Nanobody mutants against a plant SUI1 homolog

The nanobody covered a surface formed by two helices and their adjoining loops on the protein translation factor SUI1 homolog from flowering plants (Mesangiospermae). On this surface, lysines and acidic residues bordered a hydrophobic patch. All structures and binding outcomes were computational predictions, and none was measured experimentally.

Target sequence: MSDLDIQIPTAFDPFSEANAGDSGAAAGSKDYVHVRIQQRNGRKSLTTVQGLKKEFSYNKILKDLKKEFCCNGTVVQDPELGQVIQLQGDQRKNVSNFLVQAGIVKKEHIKIHGF

Starting binder sequence: QVQLVESGGGLVQAGGSLRLSCAASGISLSRYTLAWYRQDPGKQRALVARIGLLGATSYDDSVKGRFTISRDNAKNTVHLQMNSLKPEDTAVYYCNADGLFADDGYWGQGTQVTVSS

Predicted structure:
Amino acid sequence: MSDLDIQIPTAFDPFSEANAGDSGAAAGSKDYVHVRIQQRNGRKSLTTVQGLKKEFSYNKILKDLKKEFCCNGTVVQDPELGQVIQLQGDQRKNVSNFLVQAGIVKKEHIKIHGF
Amino acid sequence: QVQLVESGGGLVQAGGSLRLSCAASGISLSRYTLAWYRQDPGKQRALVARIGLLGATSYDDSVKGRFTISRDNAKNTVHLQMNSLKPEDTAVYYCNADGLFADDGYWGQGTQVTVSS
Repeated sequence: MSDLDIQIPTAFDPFSEANAGDSGAAAGSKDYVHVRIQQRNGRKSLTTVQGLKKEFSYNKILKDLKKEFCCNGTVVQDPELGQVIQLQGDQRKNVSNFLVQAGIVKKEHIKIHGF
Repeated sequence: QVQLVESGGGLVQAGGSLRLSCAASGISLSRYTLAWYRQDPGKQRALVARIGLLGATSYDDSVKGRFTISRDNAKNTVHLQMNSLKPEDTAVYYCNADGLFADDGYWGQGTQVTVSS
């Protein structure tokens, strides 16, 4: 339940980085980035981003997303999913556009899920 | 193999303007957050202005309203327009490109800005 709680870590953690310019999109067929919306009772919706490659700095990505979209957000560690970016509100379109522009993932490798 | 090269620094009277430019080779700046930092003698570099991949900007309070950061992804450059310069703006200014991967950051060699009273 607490995955969406309003803790916003602003630290930039160094991650091992691959130069993933054009290759930042998945090279194979199976590792998709999943962008989901979650409606919370009595609270604004959350957008989650799951499946980004480990070589990306999730804290750097989160910092940029918050500044570009003027929204709250956090990175949480999920035992099954690994690191997950959470953003306040329905940011599915905004996040998808950012990830493609930044060269992190190709558009065809993003799965956007609705309610 | 990656180089960031600053230009446009120099000596200027207080109240004047300078335009700093930073040209990159070996990387495409379009995938980087870009920034200008300044360094005073004996101090760590301090952020002056920052521009994100989608154009969001932020500025140190001491330069708001006087400095403007901009990026030209087609020319692979970032600029700092410095207006209403003050003697306290005197410093070495560094261009920085910071990527979304760990250890994906680059610095220029710096350009001196000197503002005389």

Residues were numbered sequentially along each chain, without an antibody scheme. In the starting model, binder Leu53 and Leu54 of CDR2 and Leu100 of CDR3 converged on target Phe98, while binder Phe101 lay against target Glu55 and Phe56. Salt bridges joined binder Arg50 to target Asp64 and binder Asp98 to target Lys60. Each mutant was made from, and compared with, the current lead, meaning the best design up to that point.

Mutant 1. Our model suggested that tyrosine in place of binder Leu54, with phenylalanine in place of binder Ala102, hindered recognition of the target. Leu54 had rested on target Glu68, Phe98 and Gln101, whereas binder Ala102 had only grazed target Glu55 and Ser57. The mutant could not be placed reliably, so neither larger side chain could be singled out. The starting design remained the current lead.

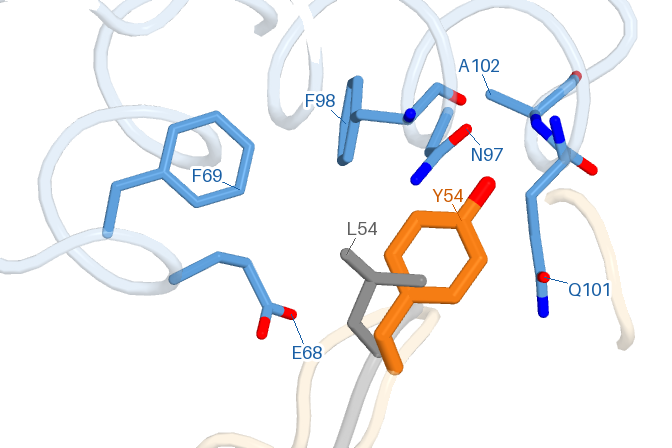
Tyrosine (orange) in place of binder Leu54 (gray), overlaid on the earlier pose, with target residues including Glu68, Phe98 and Gln101 in blue. Each close-up shows one of several predicted models, with close polar atoms joined by dashes; some don't hold up in repeat predictions, and the text doesn't count them.

Mutant 2. For tryptophan in place of binder Arg50 and arginine in place of Phe101, the predicted consequence was improved binding. Arg50 had paired with target Asp64 but sat near the like charges of Lys63 and Lys67; tryptophan instead lay against Lys67. Binder Arg101 kept the contact with target Phe56 and the backbone hydrogen bond to Lys60, and added a salt bridge to Glu55. Relieved repulsion and the new charge pair may both have helped. Both edits were carried forward.

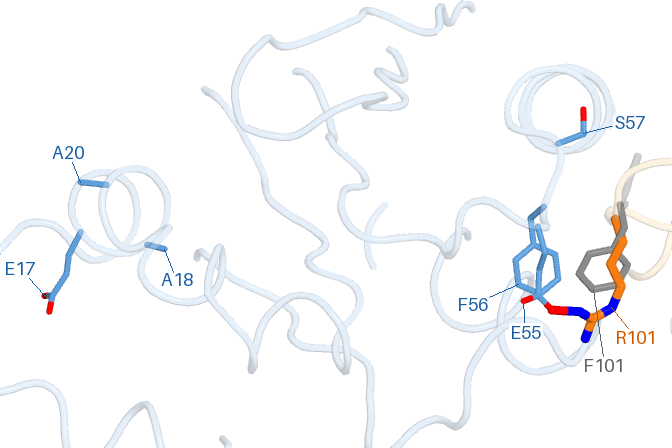
Arginine in place of binder Phe101, beside target Glu55, Phe56 and Ser57.

Mutant 3. Isoleucine in place of binder Leu53 and arginine in place of Leu54 were assessed together; the mutant was predicted to underperform the current lead. Contact with target Gln101 passed from binder position 54 to 53, and binder Ala56 lost its backbone hydrogen bond to target Glu68. Either the β-branched isoleucine or a charge beside the hydrophobic patch may have shifted CDR2. Neither edit was kept.

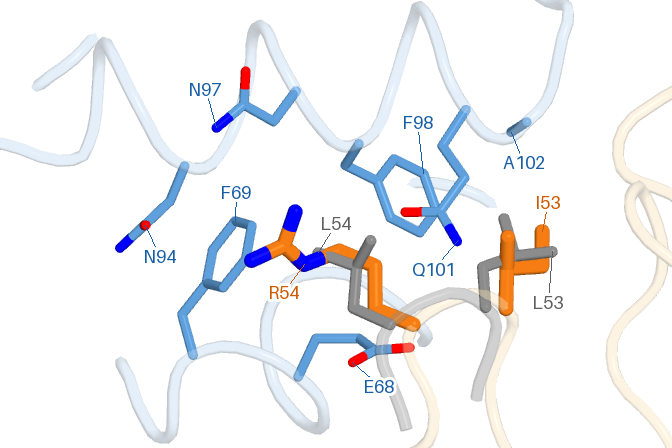
Isoleucine and arginine in place of binder Leu53 and Leu54, near target Glu68, Phe98 and Gln101.

Mutant 4. The computed affinity with phenylalanine in place of binder Leu53 and lysine in place of Arg101 trailed that of the current lead. Phenylalanine still met target Phe98 and Ala102, and lysine preserved the salt bridge to target Glu55. Binder Arg31 lost contact with target Ala102, but the contacts otherwise offered little explanation. Both edits were dropped.

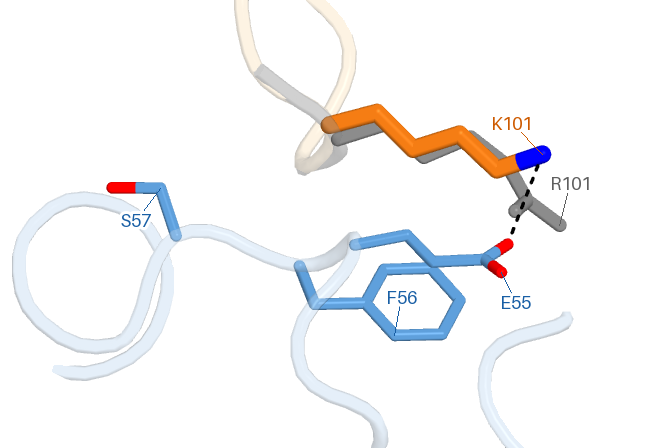
Lysine in place of binder Arg101, with target Glu55, Phe56 and Ser57.

Mutant 5. Our model suggested that methionine in place of binder Ala102 did not appreciably affect recognition. The main-chain hydrogen bond with target Glu55 persisted, and the longer side chain reached target Ser57. Touching this small polar residue apparently added little, and alanine was retained.

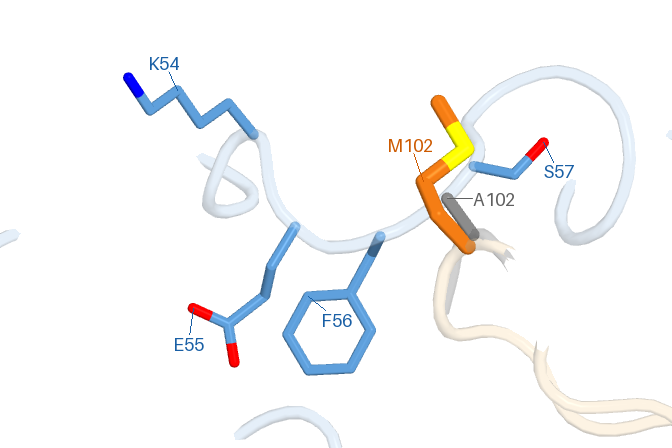
Methionine in place of binder Ala102, alongside target Lys54 to Ser57.

Mutant 6. With valine in place of binder Gly55, predicted binding held. Glycine had scarcely reached target Glu68, whereas the valine backbone formed a hydrogen bond to it, and binder Ala56 gained contact with target Lys67. These additions brought no evident net benefit, so the current lead was unchanged.

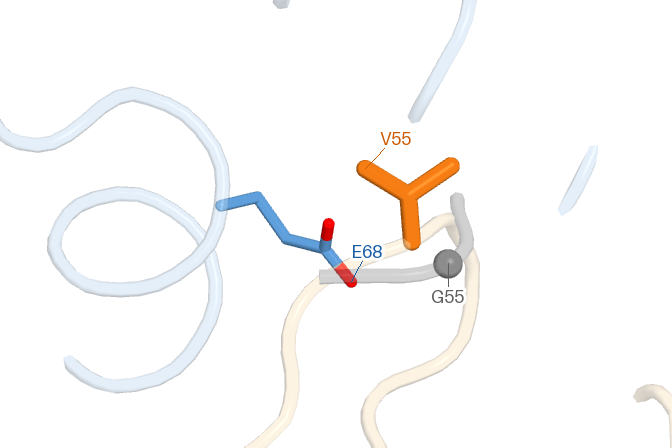
Valine in place of binder Gly55, next to target Glu68.

Mutant 7. Arginine in place of binder Leu54 was assessed with aspartate in place of Gly99; in the model, this mutant fell far short of the current lead. No dependable pose emerged. Leu54 had contacted target Phe69 and Phe98, and the binder Gly99 backbone had bonded to target Lys60. Charge against aromatic rings, or crowding where there had been no side chain, could have been responsible. Both edits were discarded.

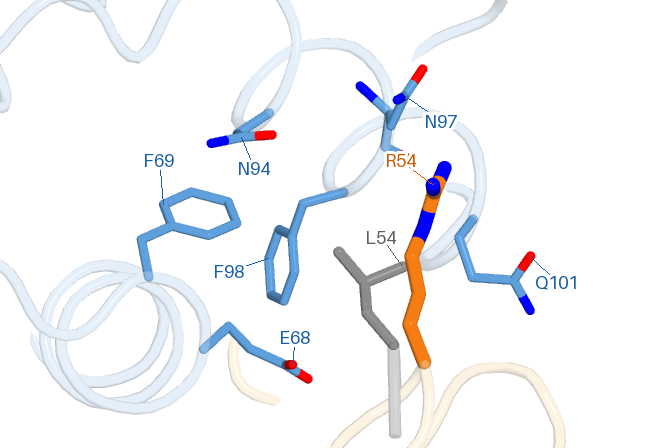
Arginine in place of binder Leu54, overlaid on the earlier pose near target Glu68, Phe69 and Phe98.

Mutant 8. The predicted affinity conferred by tryptophan in place of binder Leu53 lagged far behind that of the current lead. Leucine had fitted against target Phe98 and Ala102, with its backbone bonded to Glu68. The mutant's position on the target was uncertain, perhaps because the double ring was too bulky for this site. The edit was dropped.

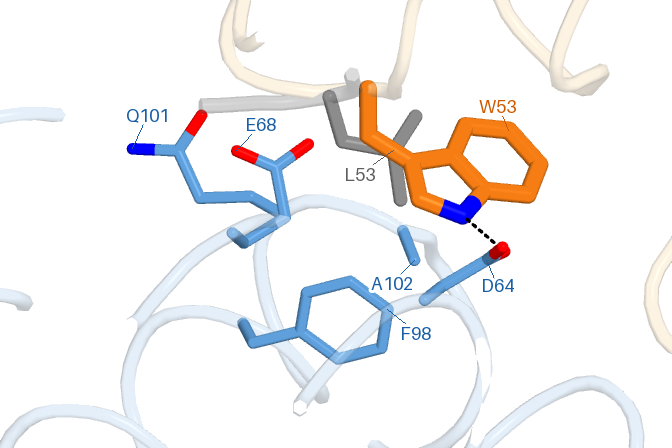
Tryptophan in place of binder Leu53, with target Glu68, Phe98 and Ala102.

Mutant 9. Our model suggested that tyrosine in place of binder Leu53 enhanced recognition. Tyrosine engaged target Glu68, Phe98 and Ala102 as leucine had, while binder Arg31 parted from target Ala102 and binder Ala102 lost its main-chain bond with target Glu55. These contacts did not explain the gain, although a single ring with a polar tip may have suited a hydrophobic site with polar neighbors. This mutant became the current lead.

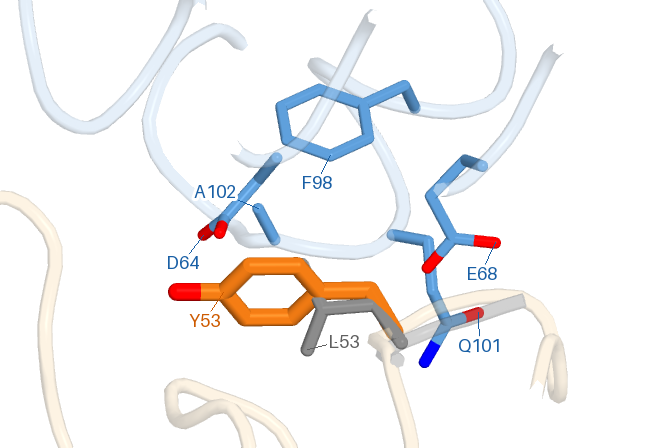
Tyrosine in place of binder Leu53, with target Asp64, Glu68, Phe98 and Ala102.

Mutant 10. For methionine in place of binder Ser30, predicted binding was essentially unchanged. Serine had brushed target Gln101 and Ala102, and methionine merely brushed Gln101, consistent with a peripheral position in CDR1. Binder Arg31 gained a hydrogen bond to the target Gln101 backbone without apparent benefit. Serine stayed.

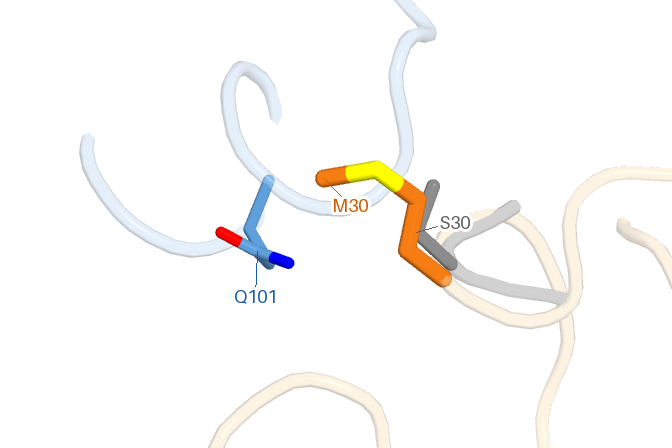
Methionine in place of binder Ser30, near target Gln101.

Mutant 11. Serine in place of binder Arg31 and leucine in place of Ala56 were assessed; the modelled binder underperformed the current lead. Serine gave up arginine's contact with target Gly103. Leu56 reached target Lys67 as well as Glu68, but binder Leu54 came away from target Phe98. Either loss might have outweighed the added contact, and neither edit was adopted.

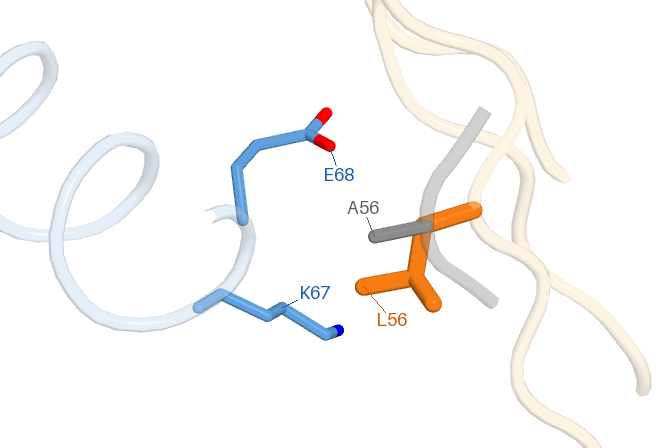
Leucine in place of binder Ala56, beside target Lys67 and Glu68.

Mutant 12. The computed affinity conferred by arginine in place of binder Gly52 was far below that of the current lead. Glycine had made only glancing contact with target Glu68, and the mutant gave no trustworthy complex. Despite the acidic target residues nearby, there was probably no room for a long basic side chain. Glycine was kept.

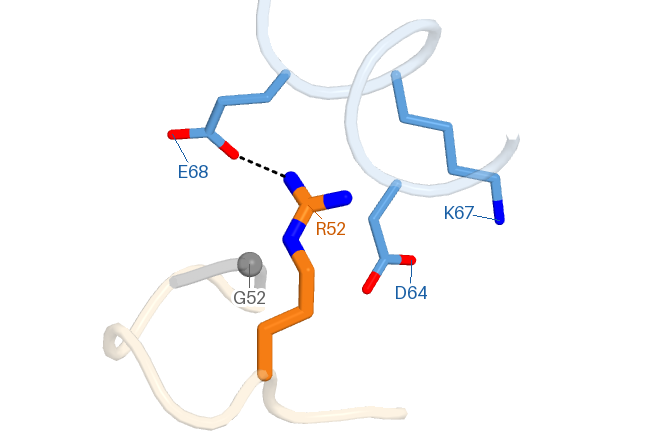
Arginine in place of binder Gly52, with target Asp64, Lys67 and Glu68.

Mutant 13. Our model suggested that glycine in place of binder Asp104 hindered recognition. Both residues only skimmed target Lys60, and the mutant even gained hydrogen bonds, from binder Arg31 to target Gln101 and from binder Ala102 to target Glu55. The contacts thus left the decline unexplained; weaker attraction to Lys60 or a more flexible CDR3 were possible causes. Aspartate was retained.

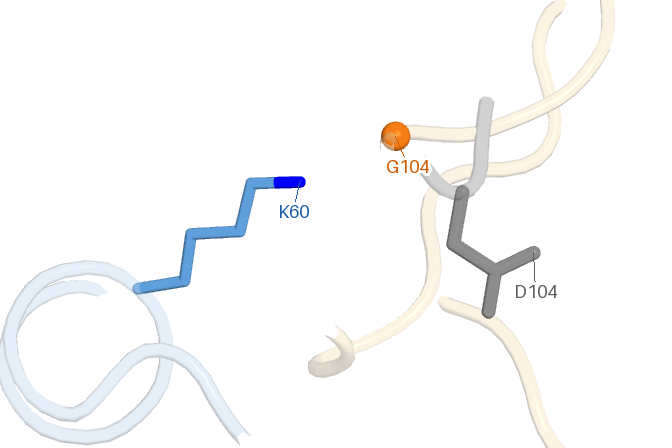
Glycine in place of binder Asp104, near target Lys60.

Mutant 14. With glutamine in place of binder Arg101, predicted binding worsened sharply. Glutamine preserved the contact with target Phe56 and the backbone bond to Lys60, but offered Glu55 a hydrogen bond instead of a salt bridge. This pointed to a role for positive charge, although lysine, tried only alongside another edit, had not been shown to suffice. Arginine remained.

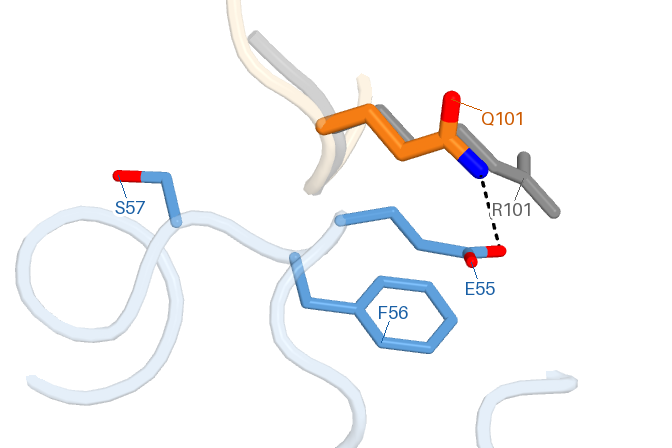
Glutamine in place of binder Arg101, beside target Glu55, Phe56 and Ser57.

Mutant 15. Lysine in place of binder Tyr53 was assessed; the mutant was predicted to perform far worse than the current lead. Tyrosine had covered target Phe98 and Ala102, and with lysine the model settled on no clear arrangement. Burying a charge against these nonpolar residues was probably costly. Tyrosine was kept.

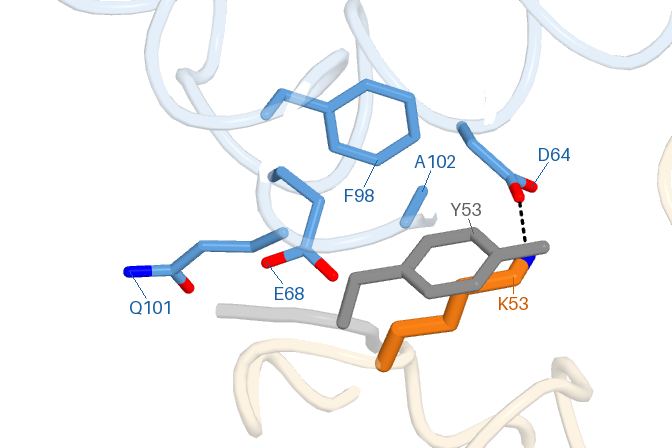
Lysine in place of binder Tyr53, with target Glu68, Phe98 and Ala102.

Mutant 16. The predicted affinity conferred by alanine in place of binder Leu100 far exceeded that of the current lead. Alanine relinquished target Lys60 and Phe98, gained Phe56, and kept Ile61, Ile104 and the main-chain bond with Ser57. In CDR1, binder Arg31 formed hydrogen bonds to the backbone of target Val100 and Gln101, and binder Thr33 settled against target Asp64. The smaller side chain may have let the whole binder sit more snugly. The edit was carried forward.

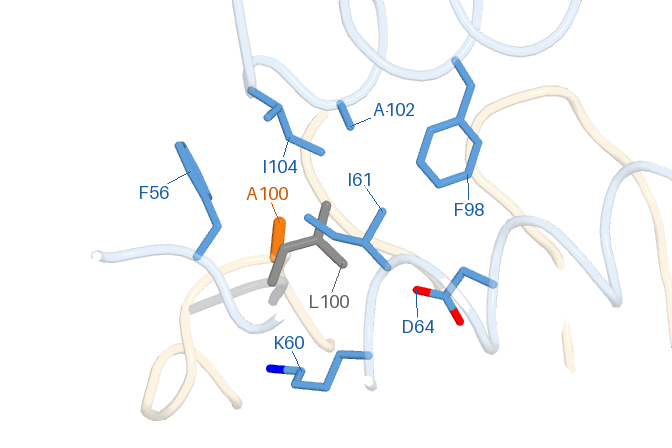
Alanine in place of binder Leu100, among target Phe56, Ile61, Phe98 and Ile104.

Mutant 17. Our model suggested that phenylalanine in place of binder Trp50, with serine in place of Gly52, severely hindered recognition. Trp50 had lain across target Asp64 and Lys67, with binder Gly52 close to target Glu68. The mutant lacked a reliable pose, and the effect of a smaller ring could not be separated from that of losing glycine. Neither edit was kept.

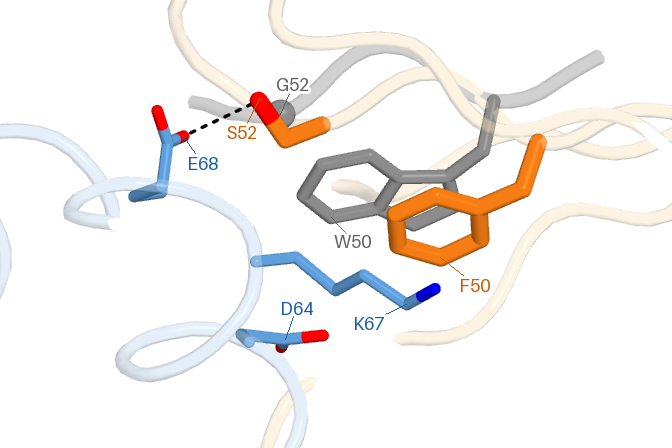
Phenylalanine and serine in place of binder Trp50 and Gly52, with target Asp64, Lys67 and Glu68.

Mutant 18. With valine in place of binder Leu29, computed binding held steady. Neither side chain made lasting contact with the target, which probably explained why this conservative exchange mattered so little. The current lead was retained.

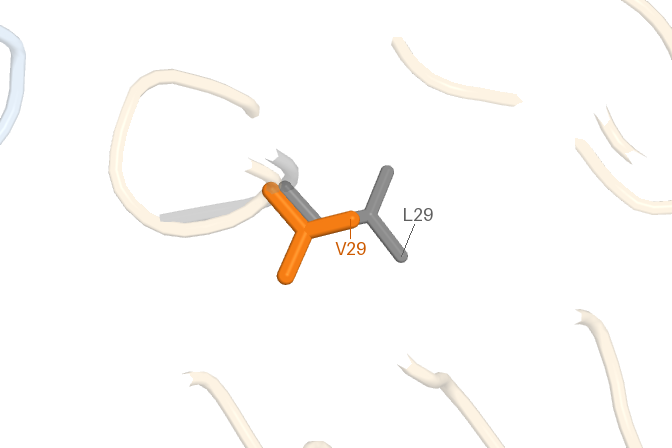
Valine in place of binder Leu29, with no target residue near enough to be drawn.

Mutant 19. Asparagine in place of binder Gly52 was assessed; the mutant was predicted to underperform the current lead by a wide margin. Glycine had hardly met target Glu68, yet without it the binding geometry was again poorly defined. Tight space, or a backbone conformation favoring glycine, would fit all the replacements tried here. The edit was discarded.

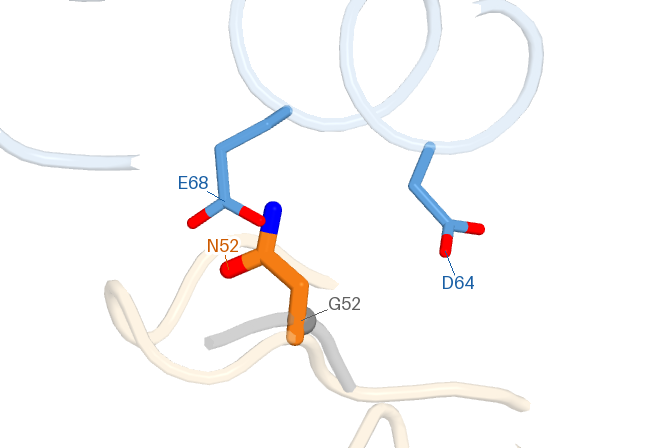
Asparagine in place of binder Gly52, overlaid on the earlier pose near target Asp64 and Glu68.

The best design overall was mutant 16, which was predicted to bind far better than the starting nanobody. It carried tryptophan in place of Arg50, tyrosine in place of Leu53, alanine in place of Leu100 and arginine in place of Phe101.

Final binder sequence: QVQLVESGGGLVQAGGSLRLSCAASGISLSRYTLAWYRQDPGKQRALVAWIGYLGATSYDDSVKGRFTISRDNAKNTVHLQMNSLKPEDTAVYYCNADGARADDGYWGQGTQVTVSS

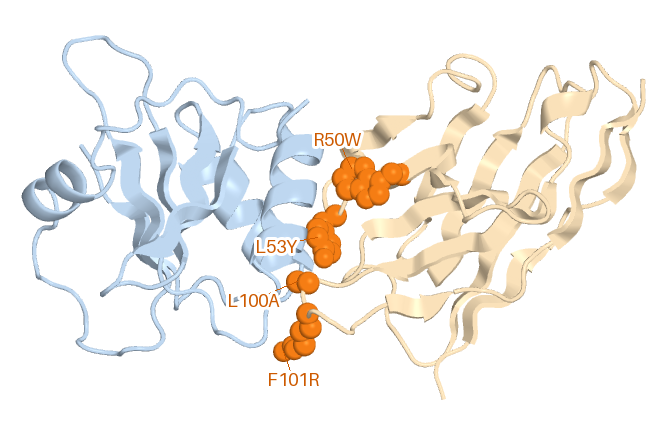
The final complex, with the target pale blue, the binder pale orange and side chains that differ from the start as orange spheres.

The predictions favored an interface carried by CDR2 and CDR3, with support from binder Arg31 and Thr33 in CDR1. In CDR2, this meant an uncharged aromatic, Trp50, over target Asp64 and Lys67, and glycine at binder position 52. Binder Tyr53 and Leu54 supplied a single ring and a medium aliphatic side chain for the patch around target Phe98, while the backbone of binder residues 53 to 56 bonded to target Glu68. In CDR3, the predictions favored a small nonpolar residue at 100, facing target Phe56, Ile61 and Ile104, and arginine at binder position 101 to pair with target Glu55. Binder Asp104 was preferred to glycine, and binder Asp98, which was never varied, kept its salt bridge with target Lys60.

The clearest changes to avoid in the binder, by these predictions, were a side chain at 52, tryptophan or lysine at 53, and neutral glutamine at 101. Replacing Leu54 also fared poorly, though it was only tried with other edits. Extra contacts at the rim brought little, and the modelled target rewarded matched charges and closely fitting side chains more than added bulk.